# Side-chain swaps in a minibinder against a GspE N-terminal domain protein

The target is the type II secretion system protein GspE N-terminal domain-containing protein from Planctomycetota.

Target sequence: MAVRLGEAMVQLGLLSEEQVETILEEQRRDHRPFGDLAERLFGVDPAAVDRAWAEQYASIAHSVDPRQERYDREALQLVSARQAWQFRVLPIRRDGGEIMVATTKRDLPRALRFAMRRFALPVYFVIAEAEALGEALEDRFPFAGMSAEDLRSEAA

Starting binder: MAEERREELRELYEAVKEKLTEEERRALERLIEKASDISDAFEIFEEVLEGKEGGAYLLYVLIQYFENVAVEKKSPRAAKLAYVLYRLYKRQ

Predicted complex (target, then binder):
């Protein structure tokens, strides 16, 4: 179910429902984004606001098993093996005017920020389980010293 | 709905145009013209906002708009855009 940012923050235990209502009321007088007011009024950490945005995105995005997907050469060329592992991003294929890229929910904020500056083509993210992403990364982007164990340990 | 989206954006434009700079008004006008696809909207805002400072009110308006689209239409592209614009806002 798709959630708004305030709902995501309640689900993550960052704000109470009353605090969300206070922020929404304040927005009518002080035109600031919800996350900015959460920081200013209630001291929510900036990294926690990013996790809330990721929670909202994940509530909308599709999930895939990247081990069972068909890959395009153009998509795989979007990143180097080092980038794929560093940012936990796995380009899969073109879907219309965009490239479908897998990441985990945990890594989504970093992947989104990487995408802001680095992709020559438009991309969108889909959610993979950490173990499945790690195995697909091993297969598509072999890189010395990296394995699915690295993602499995992060997920624990 | 491209037509429904255009009407929503036109209503937004009328509500806020007095508070926008000329550059911000042009950005919304281009968005209204191109409102057939969220991908087109994203490219327009990158072009307009890249390397520019200010426009905090426009960024606030656009973040709110795209979060609404993301939730109501279940659009990952709109969700991505809302977050990207939020990050631009925080850099100001």

All structures and binding effects here are computed predictions, not measurements.

## Round 1: S39Q, R77Y and K80L

Following S39Q, R77Y and K80L, the binder is predicted to bind about as strongly as before. Binder Y77 loses arginine's salt bridge to target E98. Binder L80 gives up a hydrogen bond to the target's V123 backbone but adds packing against target W53 and Y57, while binder Q39 reaches target M116. New packing may offset the lost polar contacts. The starting design remains the parent, the best so far and the base for the next round.

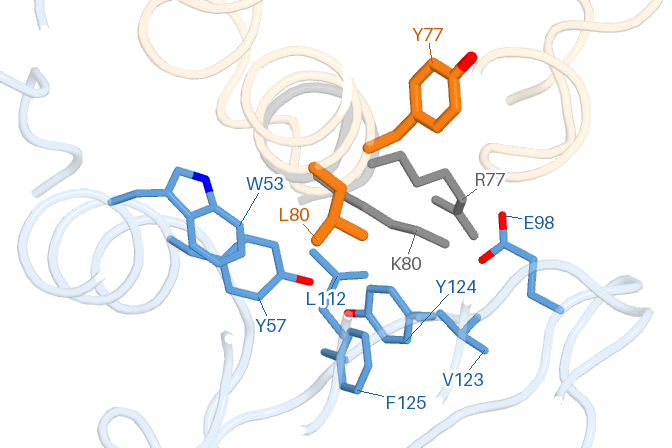
K80L and R77Y, with old side chains in gray, new ones in orange, and target residues including W53, Y57, E98 and V123 in blue. Dashes in these pictures mark polar contacts in a single prediction; only those that persist from model to model count as bonds in the text.

## Round 2: S39L, Y60W and E67Q

With S39L, Y60W and E67Q, the binder is expected to hold about as tightly as the parent. Binder W60 covers the target's H31–P33 loop as tyrosine does, adding a hydrogen bond to that loop's R32 backbone. Binder Q67 keeps its hydrogen bond to target Q56 but loses the one to the target's L5 backbone, and binder L39 only grazes the target. It looks like an even trade, and the parent stays.

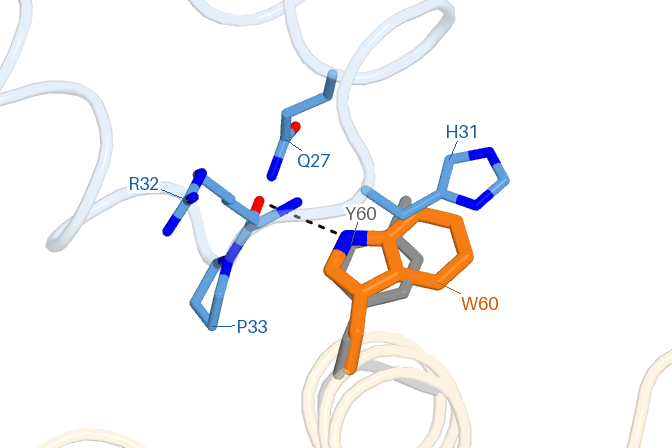
Y60W beside target Q27, H31, R32 and P33.

## Round 3: A70M, A79Q and Y86I

Binding is evaluated for A70M, A79Q and Y86I, which are predicted to hurt it badly. The binder shifts position: its M70 meets target A2, Q56 and I60, and its Q79 meets target I60, A61 and Y124. Binder I86 lies against target W53 and L112, without tyrosine's hydrogen bond to the target's D36 backbone. Enlarging both alanines may force the move, but no swap can be blamed alone. None is kept.

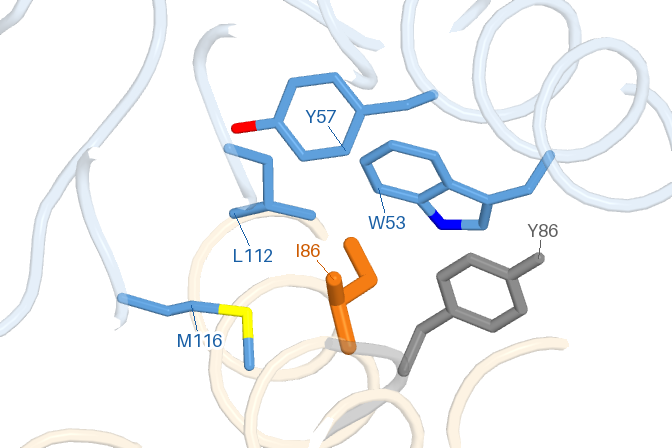
Y86I with target W53, Y57, L112 and M116, the old binder superimposed on the new pose.

## Round 4: A70E, P76L and R77F

After A70E, P76L and R77F, predicted binding is far weaker. The variant cannot be placed reliably, so its contacts are unknown. In the parent, binder A70 and P76 sit by target I60, and binder R77 pairs with target E98. Putting a charge beside isoleucine while removing a salt bridge could be costly, though that is conjecture. The swaps are dropped.

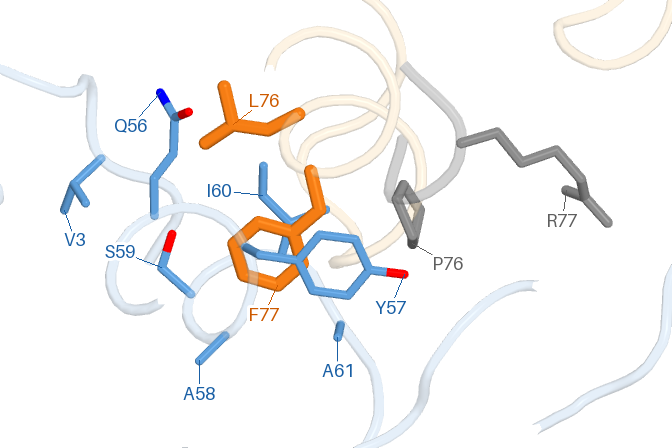
P76L and R77F overlaid on the parent's pose, with target V3 and Q56 through A61.

## Round 5: V84K

With V84K, the binder is expected to grip the target more tightly. Both side chains rest against target M116 from the binder's fifth helix, and neighboring binder Y83 moves its packing from target R113 to M116. Lysine forms no salt bridge here. Its long carbon chain may suit methionine while its charged tip stays in water, but the contacts don't settle the reason. This variant becomes the parent.

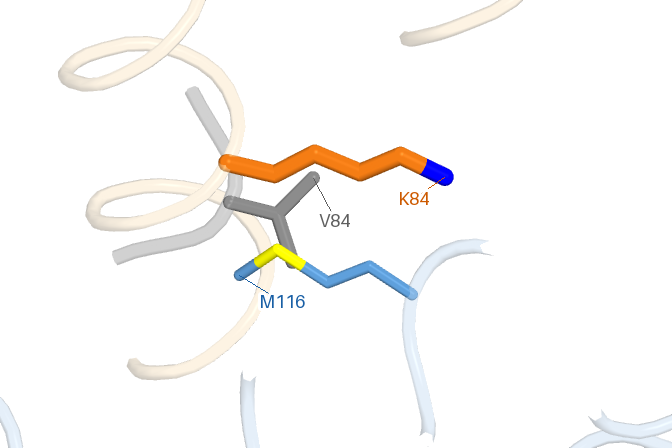
V84K next to target M116.

## Round 6: E67Y, K80N and R87Q

Modelled together, E67Y, K80N and R87Q neither help nor hurt binding appreciably. Binder Y67 spreads over target R4, L5, W53 and Q56, while binder N68 and E72 lose their polar links to target R4. Binder N80 still bonds to the target's V123 backbone, and binder Q87 replaces a salt bridge to target D50 with a hydrogen bond. Gains and losses seem to cancel, and the parent is unchanged.

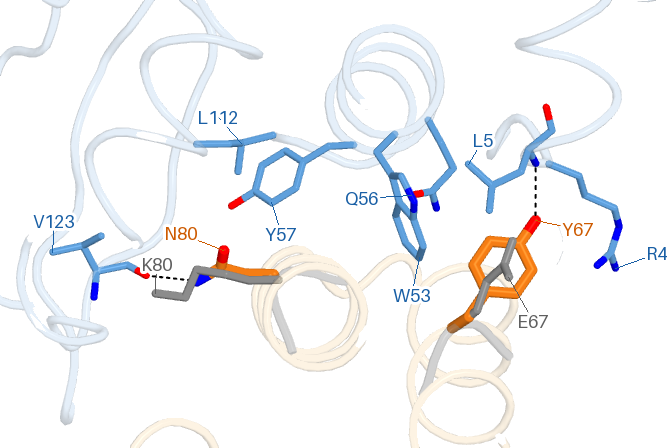
E67Y and K80N among target R4, L5, W53, Q56, Y57 and V123.

## Round 7: K19L, K84N and R87L

Following K19L, K84N and R87L, computed binding is about as strong as before. Binder N84 still touches target M116, and binder L19 makes no lasting contact. Binder L87 forfeits the salt bridge to target D50, but also removes a positive charge beside target R113, which may compensate. The parent stays.

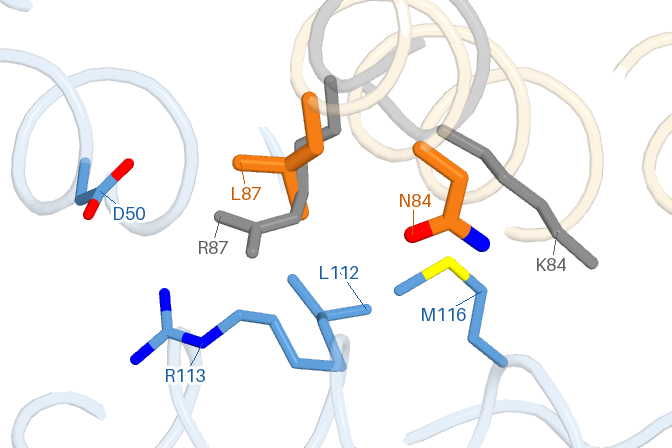
R87L and K84N with target D50, L112, R113 and M116.

## Round 8: Y60S, P76W and R87D

Carrying Y60S, P76W and R87D, the binder is predicted to bind about as tightly as the parent. Binder S60, though small, still contacts the target's H31–P33 loop and hydrogen bonds to its backbone. Binder W76 trades target I60 for E98 and Y124. Reversing the charge at binder position 87 switches its salt bridge from target D50 to R113, so this patch apparently accommodates either sign. Nothing is carried forward.

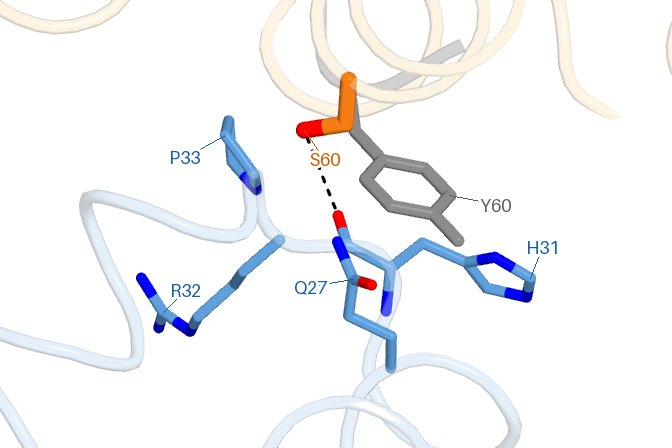
Y60S beside target Q27, H31, R32 and P33.

## Round 9: R5F, G55Q and K80Q

Binding is modelled for R5F, G55Q and K80Q, which together help it. Binder Q80 keeps lysine's contacts with target L112 and V123, adds packing against target Y57 and Y124, and hydrogen bonds to target Y57 and the F125 backbone. An amide both donates and accepts hydrogen bonds, which suits exposed strand backbone. Binder positions 5 and 55 stay off the interface, so K80Q is the tempting explanation, but it isn't tested alone. All three enter the parent.

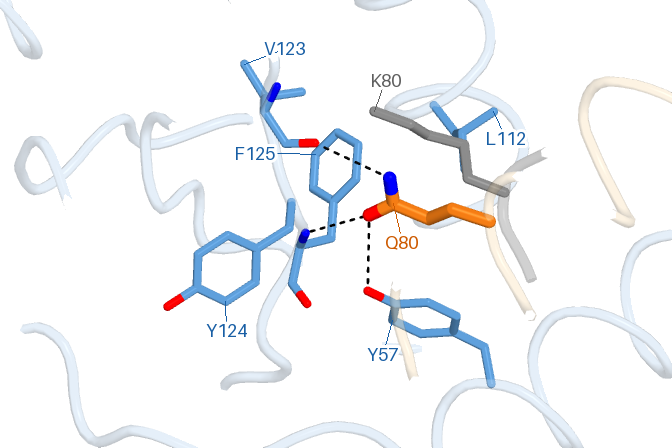
K80Q with target Y57, L112, V123, Y124 and F125.

## Round 10: Q80T

Following Q80T, the binder is predicted to bind about as strongly as before. Threonine merely brushes target Y57 and loses glutamine's hydrogen bonds. Elsewhere, binder I63 and E67 regain packing against target W53 and Q56, respectively, which may compensate. Glutamine's network therefore looks dispensable, a caution against crediting it for the previous gain. The parent keeps Q80.

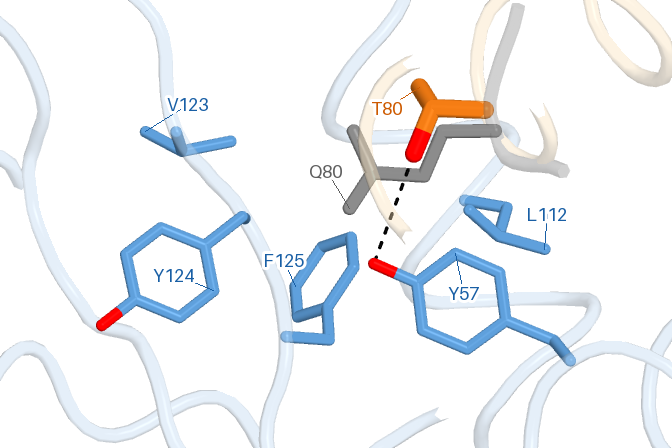
Q80T with target Y57, L112 and V123 through F125.

## Round 11: A82G

With A82G, the binder is expected to hold about as tightly as the parent. Neither residue makes a persistent target contact from this spot in the fifth helix, so there is probably little to lose. Glycine generally destabilizes helices, but no penalty shows here. Alanine stays.

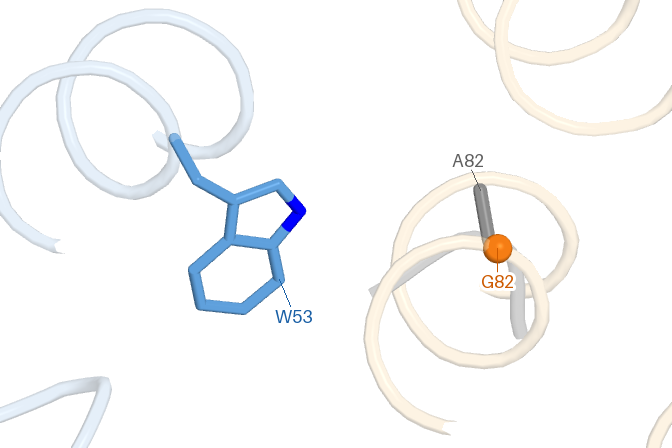
A82G near target W53.

## Round 12: F42K, Y60T and K84E

Evaluated as a set, F42K, Y60T and K84E hurt predicted binding. Binder K42 replaces aromatic packing against target M116 with a hydrogen bond to its backbone. Binder E84 still touches that methionine, and binder T60 retains the target's H31–P33 loop. Poorer hydrophobic cover on target M116, or the charge reversal beside it, could be responsible, but the effects aren't separated. The set is discarded.

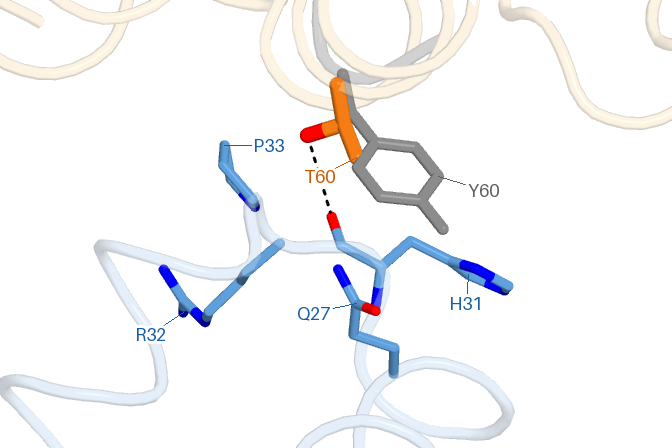
Y60T beside target Q27, H31, R32 and P33.

## Round 13: L31I, E43P and Y86A

After L31I, E43P and Y86A, the binder is predicted to bind more strongly. The contacts don't explain it. Binder A86 loses tyrosine's packing against target P33, G35, D36 and V49, along with hydrogen bonds to target E39 and the D36 backbone. Binder I31 and P43, in the second and third helices, make no lasting target contact. A change in the binder's own fold is one possibility. This variant becomes the parent.

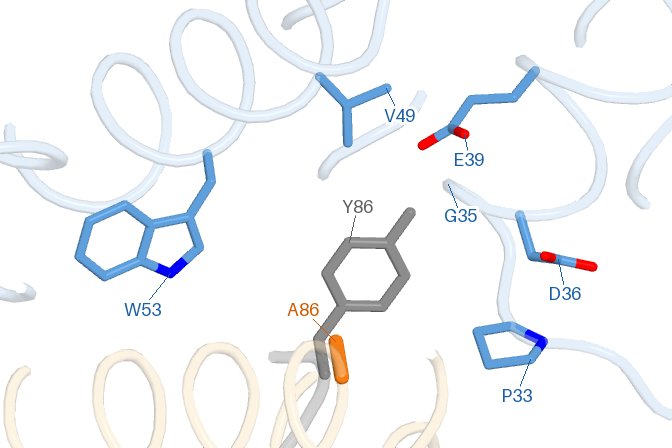
Y86A with target P33, G35, D36, E39, V49 and W53.

## Round 14: Y57R

With Y57R, the binder is expected to bind about as tightly as the parent. The binder's tyrosine, in the fourth helix, leans on target H31, whereas arginine hardly reaches it. That ring contact probably contributes little, and the parent stays.

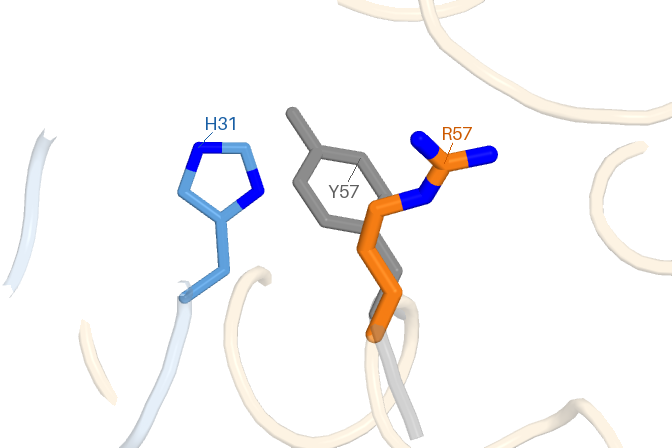
Binder swap Y57R next to target H31.

## Round 15: D40P, E67L and A70V

Binding is computed for D40P, E67L and A70V, which leave it about level. Binder L67 and V70 settle against target L5 and Q56, respectively, while binder P40 skims target P122 as aspartate does. Binder N68 loses its hydrogen bond to target R4, and binder A79 its packing against target Y57, perhaps cancelling the gains. The swaps aren't kept.

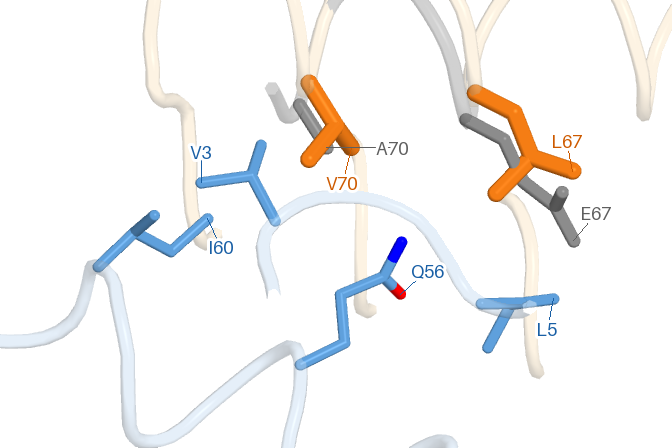
A70V and E67L with target V3, L5, Q56 and I60.

## Round 16: E67R, A70P and R77Q

Following E67R, A70P and R77Q, predicted binding is much weaker. No trustworthy bound arrangement emerges, so explanations are tentative. Proline may disrupt the binder's fourth helix, binder R67 could repel target R4, and binder Q77 cannot form a salt bridge with target E98. The parent stands.

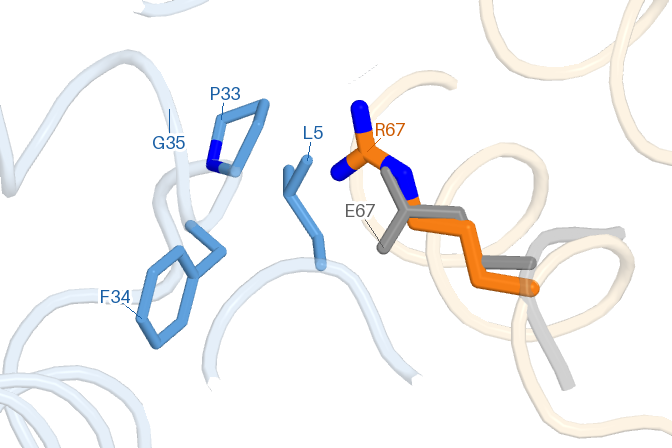
E67R overlaid on the parent's pose, with target L5, P33, F34 and G35.

## The resulting design

The best design comes from round 13 and is predicted to bind far better than the start. It carries R5F, L31I, E43P, G55Q, K80Q, V84K and Y86A, and its interface is modelled with confidence.

Final binder: MAEEFREELRELYEAVKEKLTEEERRALERIIEKASDISDAFPIFEEVLEGKEGQAYLLYVLIQYFENVAVEKKSPRAAQLAYKLARLYKRQ

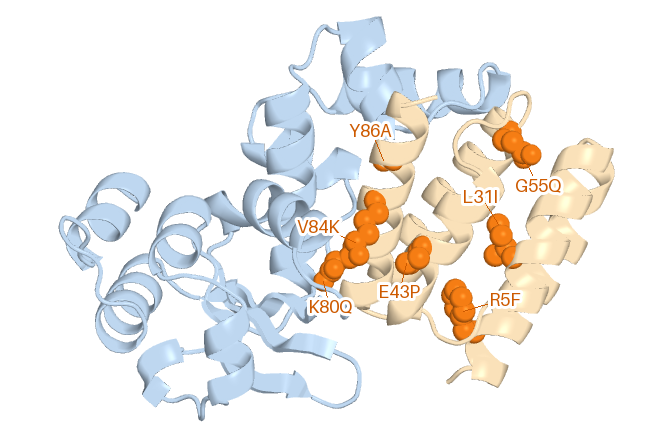
The whole final complex, with the target in pale blue, the binder in pale orange, and side chains that differ from the start as orange spheres.

## What this target wants from a binder

The predictions favor an interface carried by the binder's fourth and fifth helices. Binder Y83 lies against target W53 and L112 and hydrogen bonds to target D50 and R113, though it is never swapped to test its worth. Around it, binder R77 and K90 supply positive partners for target E98 and E39, binder N68 bonds to target R4, and binder P76 and A79 fit against target Y57.

Beside target M116, the predictions favor lysine over valine at binder position 84, the only gain traced to a single swap, and the best design keeps aromatic binder F42 there too. At binder position 80, glutamine and threonine, both neutral and polar, serve about equally. Binder positions 60 and 87 appear to tolerate varied chemistry, and position 86 needs no large ring.

The predictions argue for caution at binder position 70: methionine, glutamate and proline each appear in a large loss, while alanine and valine are tolerated. They also disfavor combining F42K, Y60T and K84E. All these losses come from grouped swaps, so they mark risks without proving causes. Finally, avoid judging a swap by added contacts alone, since predicted binding here can hold or improve as contacts disappear.